Designing a nanobody against a Devosia YARHG domain-containing protein

The target is a YARHG domain-containing protein from Devosia, shown here as what may be one domain of it: MLRGFVLTLALLAGTGAAMANCYEGLGCDDSAYFSKPQLRQLSCQSLWEVRNMIYQQNGYCFQSDRARKVFSNAGCWINDQGAVKLNVYERKNVATIAEVEKSRGCN

The starting binder is a nanobody, numbered sequentially along its chain: QVQLQESGGGLVQAGGSLRLSCAASERSFNFYTVGWFRQAPGREREFLAQISRSGSTTYYAESVKDRTTISRDNAKNTVYLEMNNLNADDTGIYFCAAKLTISGPEESNYNYWGQGTQVTVSS

Folding the sequences together gives this model.
Amino acid sequence: MLRGFVLTLALLAGTGAAMANCYEGLGCDDSAYFSKPQLRQLSCQSLWEVRNMIYQQNGYCFQSDRARKVFSNAGCWINDQGAVKLNVYERKNVATIAEVEKSRGCN
Amino acid sequence: QVQLQESGGGLVQAGGSLRLSCAASERSFNFYTVGWFRQAPGREREFLAQISRSGSTTYYAESVKDRTTISRDNAKNTVYLEMNNLNADDTGIYFCAAKLTISGPEESNYNYWGQGTQVTVSS
């Protein structure tokens, strides 16, 4: 059945599609704006992880030893963090998380 | 870094219950979804249960849901697993694991793992 050829590809793509990172109380990082009150409940480590998961989802190849211990570079393709394409939600969320990290002294 | 420690393992009589605890050294543990897994000798590690950071959402493997309860006490930074009516097939190493996302139960979704605690069910 000729449609089976196309349907097989669609089924694999549909089941294998990467999902956005979604968090209880925050929402999904590519389709909701994270609230500062909710982010302030996170630890410095968790804030750092949530922010970097946005880059991981978008193909970033982590360079630091700290990041490589937590995140896999399998399948990454972008070595320059500034070249990572982020949508409007992701850009705002990175900025908001960084603001909370700074206000918490997470340096 | 989140470092997880299981406790409560040991020898249990068939028909009895197990009560395991998973604790971490940091209060940030309360922000993680926590799951329990087990690995019987010669088998792949299997999912048992997970609980959201607030405790409001739980998810259980179908094979154990009738006799298993996962719970948490965020004041104590601790997650618990209770399983009743044990049998020999429940023998294995029990692991707790943690993740930030509300992703599905696959072990590849979990970023932090405890060392495991042995549970042995005597006949």
């Amino acid at each position: 059945m000729l449609r089976g050829f196309v349907l097989t590809l669609a089924l694999l793509a549909g089941t294998g599609a990467a999902m956005a990172n979604c968090y209880e109380g925050l929402g999904c990082d590519d389709s909701a704006y994270f609230s500062k009150p909710q982010l302030r409940q996170l630890s410095c480590q968790s804030l750092w992880e949530v922010r970097n998961m946005i880059y991981q989802q978008n193909g970033y190849c982590f360079q630091s030893d700290r990041a490589r211990k937590v995140f896999s570079n399998a399948g990454c393709w972008i070595n320059d963090q500034g070249a990572v394409k982020l949508n409007v939600y992701e850009r705002k969320n990175v900025a908001t998380i960084a603001e909370v990290e700074k206000s918490r002294g997470c340096n | 870094q989140v470092q997880l420690q299981e406790s409560g393992g040991g020898l249990v009589q068939a028909g009895g219950s197990l009560r395991l605890s998973c604790a971490a050294s940091e209060r940030s543990f309360n922000f993680y979804t926590v799951g329990w897994f087990r690995q019987a000798p010669g088998r792949e590690r299997e999912f048992l249960a997970q609980i959201s950071r607030s405790g409001s959402t739980t998810y259980y493997a179908e094979s154990v849901k009738d006799r298993t309860t996962i719970s948490r006490d965020n004041a104590k930074n601790t997650v618990y697993l209770e399983m009743n009516n044990l049998n020999a097939d429940d023998t294995g190493i029990y692991f707790c694991a943690a993740k930030l996302t509300i992703s599905g139960p696959e072990e590849s979704n979990y970023n932090y793992w405890g060392q495991g605690t042995q549970v042995t069910v005597s006949s």

All structures and effects on binding described here come from computer prediction, not from laboratory measurement.

1. Problem: Does Y32H, in CDR1 of the binder, weaken or strengthen binding to the target? Solution: Neither; predicted binding is steady. Y32 hydrogen bonds to target S46 and E49, whereas the shorter histidine only grazes S46. Losing these bonds costs little, which suggests they are dispensable. The starting design remains the current lead.

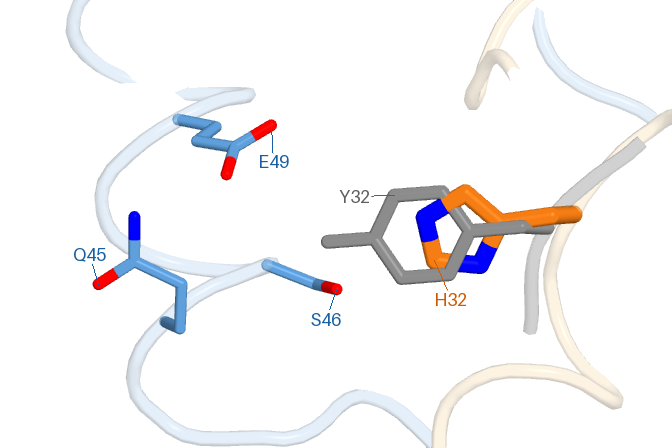
Y32H beside target Q45, S46 and E49, with the old side chain in gray, the new one in orange and target residues in blue. Each close-up shows one of several predicted models, with close polar atoms joined by dashes; the text goes by what most predictions agree on, which may be fewer bonds.

2. Problem: True or false: relative to the current lead, R53P in CDR2 would favor binding. Solution: True, as predicted. R53 hydrogen bonds to target E24 through backbone atoms. Proline, which has no backbone NH to donate, rests against E24 instead, and the binder shifts on the target. Its ring may steady the loop, though the contacts alone do not explain the gain. This variant becomes the current lead.

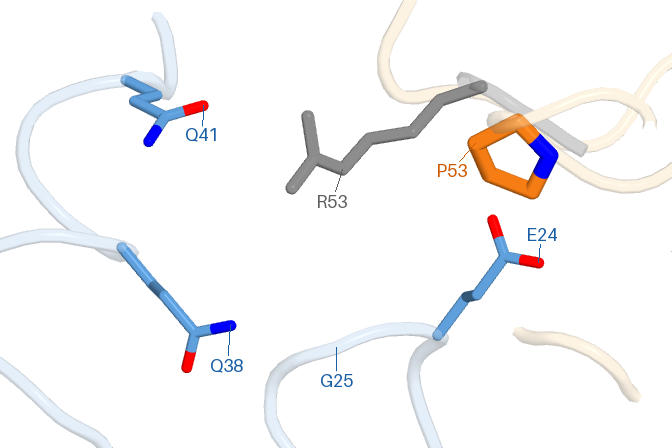
R53P near target E24, G25, Q38 and Q41.

3. Problem: What is the effect of N111E, in CDR3, on binding? Solution: Negative, and strongly so in the prediction. N111 only brushes target V70, and with glutamate there the binder can no longer be placed reliably. A negative charge probably sits badly between the hydrophobic V70 and the target's acidic E49. The swap is dropped.

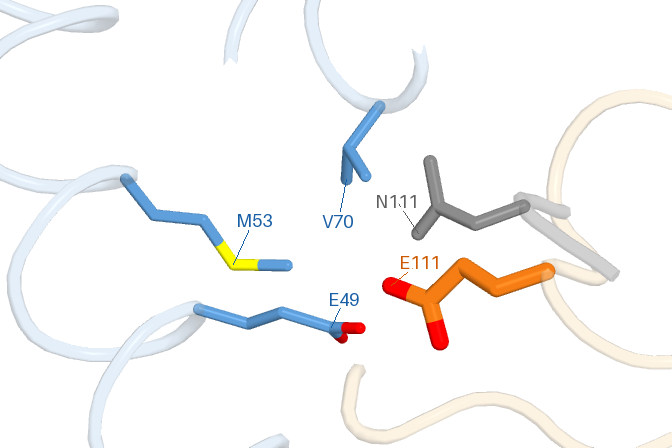
N111E near target E49, M53 and V70.

4. Problem: What consequence does N109R/N111L, both in CDR3, have for binding? Solution: Binding is predicted to become stronger. N109 has no lasting contact with the target, while R109 hydrogen bonds to target N21. L111 lies against target E49 and V70, offering a nonpolar surface where asparagine hardly reached. The binder also shifts, and its Y32 picks up a hydrogen bond to E49. The swaps arrive together, so neither can take the credit alone. Both are carried into the current lead.

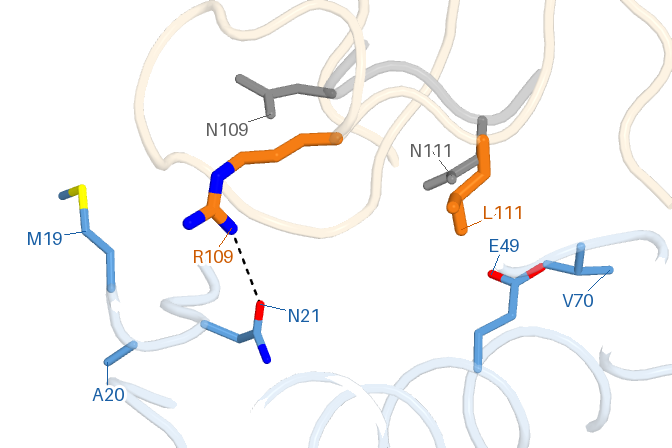
N109R/N111L with target M19, A20, N21, E49 and V70.

5. Problem: Could R109F, in CDR3, give the binder a tighter hold on the target? Solution: No, the modelled hold stays similar. Phenylalanine gives up arginine's hydrogen bond to target N21 and finds no stable contact in its place. That bond therefore seems to matter little, hinting that L111 is the more useful half of the previous pair. The current lead keeps R109.

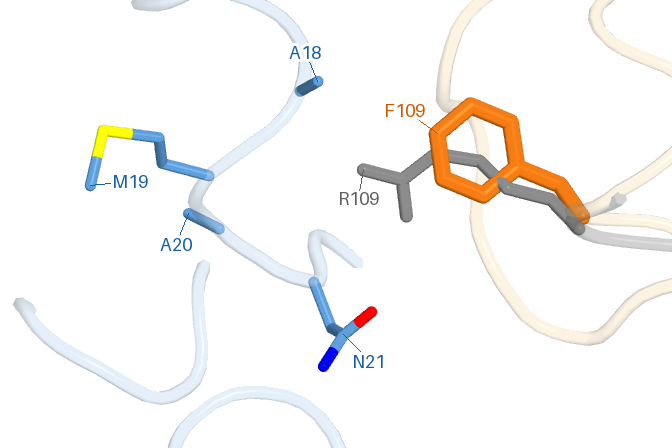
R109F near target A18, M19, A20 and N21.

6. Problem: Would you expect L100F, in CDR3, to destabilise the binder–target complex? Solution: Yes, the complex is predicted to be much less stable. L100 nestles among target Y23, S46 and E49. Phenylalanine still touches Y23 and S46, but leaves E49 and reaches L42 and V50. Binder T101 gains a hydrogen bond to the backbone of target C22, while binder Y32 loses its bond to S46. The larger, rigid ring probably fits this site poorly despite its new contacts. The swap is dropped.

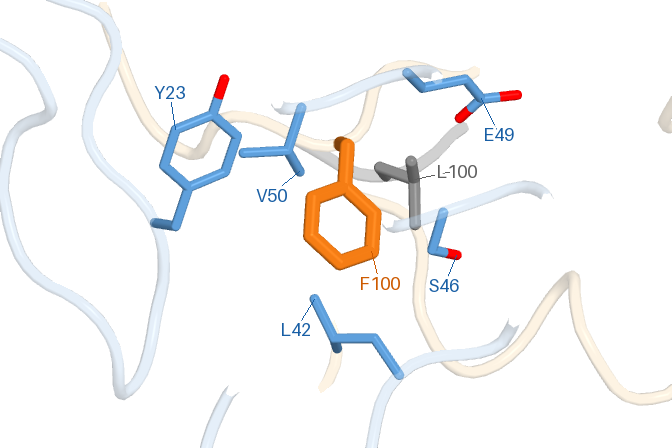
L100F among target Y23, L42, S46, E49 and V50.

7. Problem: Does L100Q weaken or strengthen binding? Solution: It greatly weakens predicted binding. Leucine's fit against target Y23, S46 and E49 gives way to a complex with no dependable arrangement. Glutamine is similar in size, but its polar amide is likely costly to bury. Taken with the phenylalanine variant, this suggests the site needs both leucine's shape and its hydrophobicity. L100 stays.

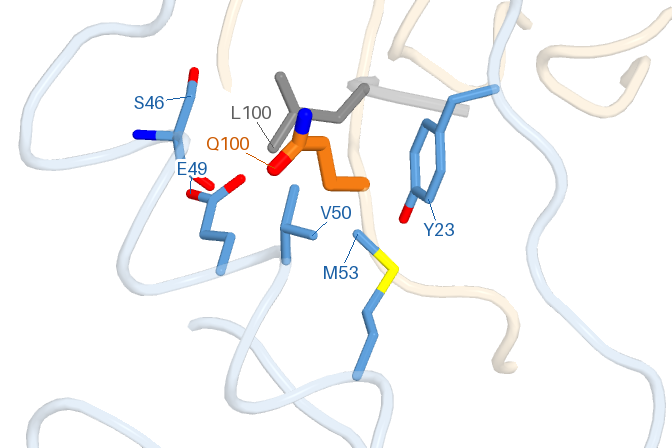
L100Q among target Y23, S46, E49, V50 and M53.

8. Problem: True or false: relative to the current lead, P53H in CDR2 would favor binding. Solution: False; predicted binding is about the same. Histidine lies against target E24 as proline does, and adds hydrogen bonds to it from both backbone and side chain. Binder Y32 also settles against target E49. The added bonds may do little more than replace those these groups would make with water. The current lead keeps P53.

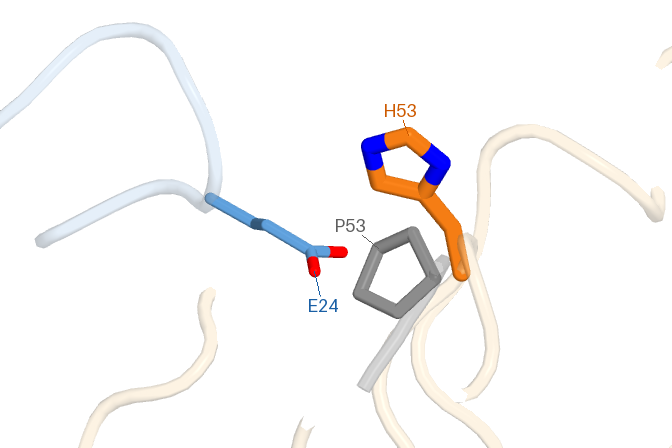
P53H beside target E24.

9. Problem: How does I102A, in CDR3, affect binding? Solution: Negatively, according to the prediction. I102 forms a backbone-to-backbone hydrogen bond with target C22, and its side chain presses against C22 and E24. Alanine preserves the bond but is too short to keep the packing, which is the likely reason for the loss. I102 stays.

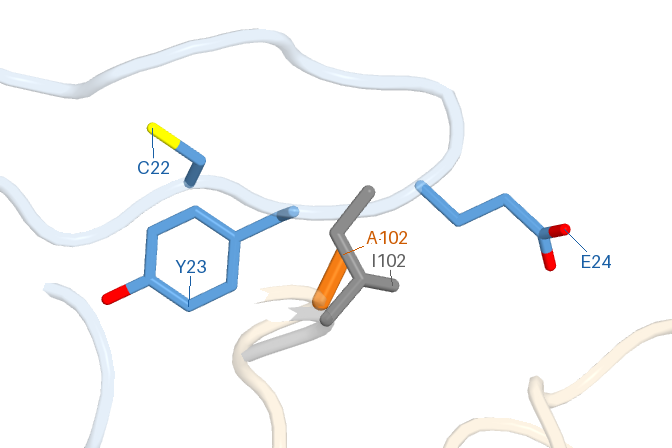
I102A beside target C22, Y23 and E24.

10. Problem: What consequence does S54A/Y112G, in CDR2 and CDR3 respectively, have for binding? Solution: Binding is predicted to become weaker. A54 retains the backbone hydrogen bond to target E24 but lacks the hydroxyl with which serine also bonds to it. Y112 hydrogen bonds to target Q45 and E49 and leans on E49, and glycine keeps none of this. Binder Y32 loses its bond to E49 as well. Either swap or both could be responsible, and neither is kept.

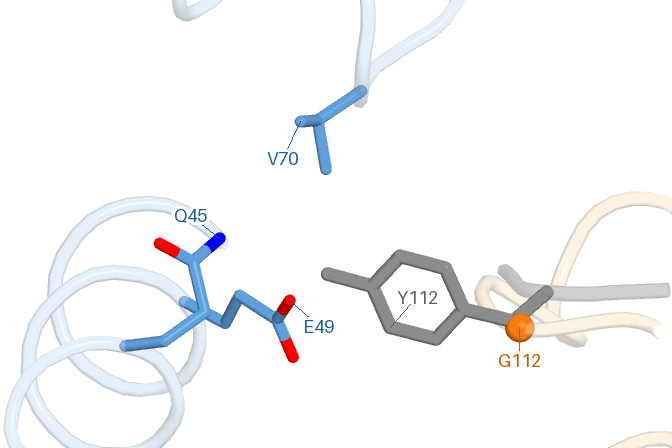
Y112G near target Q45, E49 and V70.

11. Problem: Could P53R, which restores the starting residue, give the binder a tighter hold? Solution: No, the predicted hold stays similar. Arginine keeps proline's contact with target E24 and recovers the hydrogen bonds involving backbone atoms. Binder F31 gains contact with target S43, and binder Y32 with target E49. Proline's earlier advantage does not show here, so it may depend on the rest of the binder, which has since changed at 109 and 111. The current lead keeps P53.

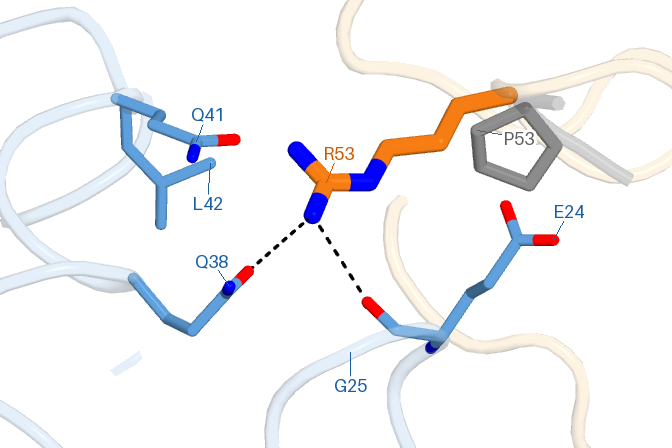
P53R near target E24, G25, Q38, Q41 and L42.

12. Problem: Would you expect S54K/Y112T, in CDR2 and CDR3, to destabilise the complex? Solution: Yes, the modelled complex is destabilised. K54 keeps the backbone hydrogen bond to target E24 and lies alongside that residue, but despite its opposite charge it does not replace serine's side-chain bond. T112 is apparently too short to take over tyrosine's contacts with target Q45 and E49, and binder Y32 again loses its bond to E49. The two swaps cannot be judged separately, and both are dropped.

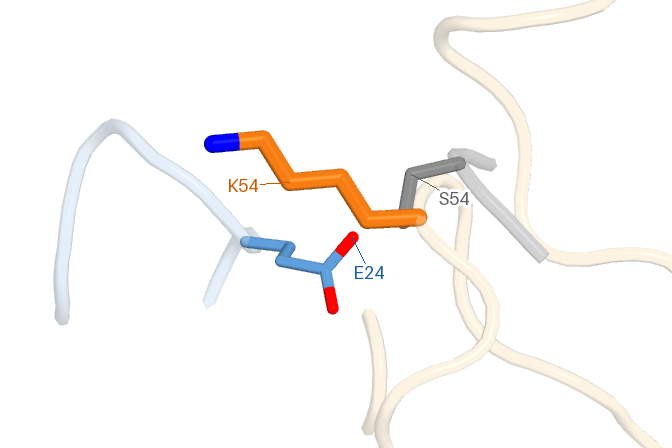
S54K beside target E24.

13. Problem: Does P105Y, in CDR3, weaken or strengthen binding? Solution: It strengthens predicted binding. Neither proline nor tyrosine makes a consistent contact with the target here, but nearby binder S103 now rests against target C22. The effect is probably indirect: removing proline's constraint on the backbone may let the loop settle more closely. This variant becomes the current lead.

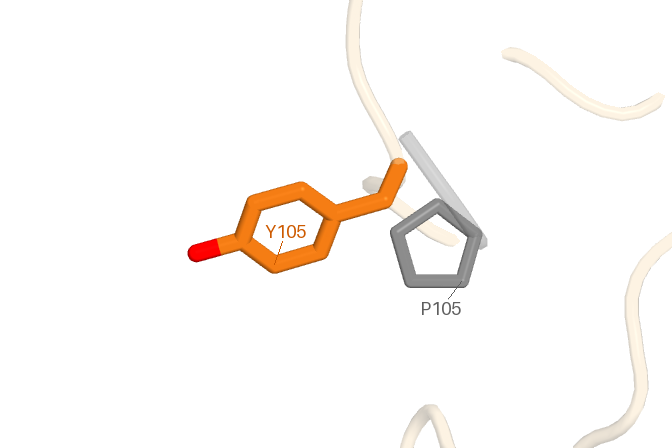
P105Y, with no target residue close enough to be drawn.

14. Problem: True or false: relative to the current lead, S52W in CDR2 would favor binding. Solution: False; binding is expected to be unaffected. Serine hydrogen bonds to target E24, whereas tryptophan lays its large ring against it. The new packing may roughly make up for the lost bond. The current lead keeps S52.

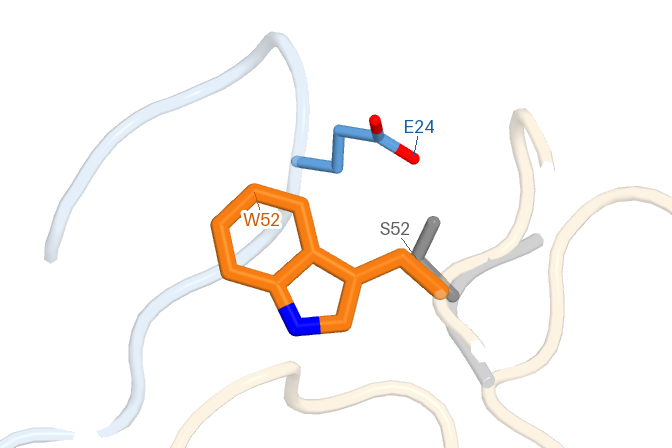
S52W beside target E24.

15. Problem: What is the effect of Y32F, in CDR1, on binding? Solution: Positive, in the prediction. Without the hydroxyl, F32 loses the hydrogen bond to target E49 and only skims S46. Binder L100 gains contact with target M53, while binder L111 loses contact with target F71 and binder Y112 loses its bond to Q45. These mixed changes do not clearly explain the gain, though L100 may be seated better. As with histidine earlier, the hydrogen bonding at position 32 appears expendable. This variant becomes the current lead.

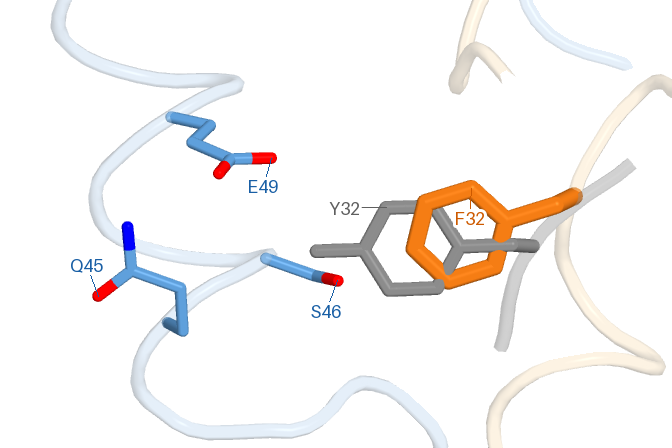
Y32F beside target Q45, S46 and E49.

16. Problem: What consequence does I102F, in CDR3, have for binding? Solution: Predicted binding becomes much weaker. Phenylalanine keeps the backbone bond with target C22 but loses isoleucine's snug contact with C22, Y23 and E24, and the binder moves on the target. Alanine seems too small for this site and phenylalanine too bulky or too flat, which points to a need for isoleucine's shape. The swap is dropped.

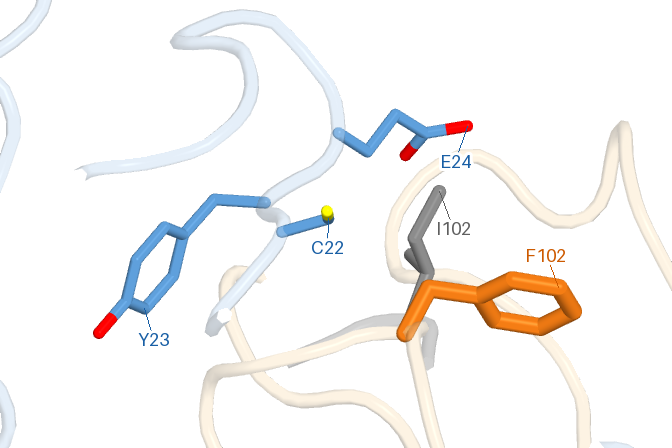
I102F beside target C22, Y23 and E24.

The best design overall is variant 15, which carries Y32F/R53P/P105Y/N109R/N111L. It is predicted to bind far better than the starting design, with a confidently modelled interface. Its sequence is: QVQLQESGGGLVQAGGSLRLSCAASERSFNFFTVGWFRQAPGREREFLAQISPSGSTTYYAESVKDRTTISRDNAKNTVYLEMNNLNADDTGIYFCAAKLTISGYEESRYLYWGQGTQVTVSS

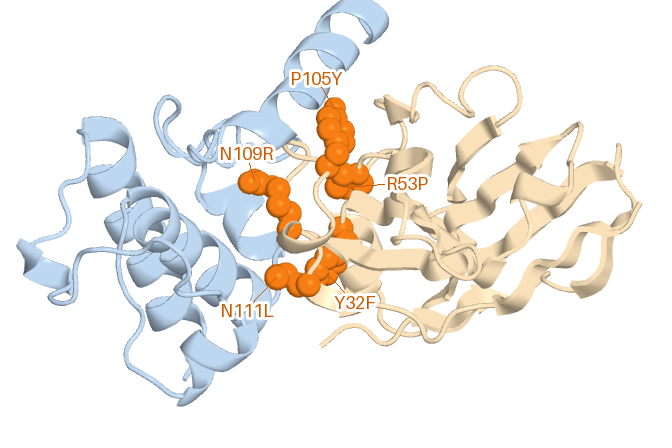
The final complex, with the target in pale blue, the binder in pale orange and the side chains that differ from the start as orange spheres.

For this target, the predictions favor a CDR3 that places branched, nonpolar side chains across the loop around target C22 and the neighbouring helices. Binder L100 fits against target Y23, S46, E49 and M53, and binder I102 covers target C22, Y23 and E24 while bonding to the C22 backbone. Binder T101 rests on target N21 and Y23, and binder S103 hydrogen bonds to the backbone of target A20 and C22. Leucine appears to suit binder position 111, against target E49 and V70.

Around this core, the favored design surrounds target E24 with the small hydroxyl side chains of binder S52, S54 and S56, and bonds binder Y112 to target E49. S54 and Y112 are best kept, although they are only ever changed together. In CDR1, F31 lies against target Q41 and L42, and phenylalanine is preferred to tyrosine at 32. Binder positions 52, 53 and 109 tolerate the quite different side chains tried in later variants, and tyrosine does better than proline at 105 without a direct contact.

The predictions disfavor an aromatic ring at binder position 100 or 102, a polar side chain at 100, a shortened one at 102 and a negative charge at 111. Overall, they reward a close hydrophobic fit more than added hydrogen bonds.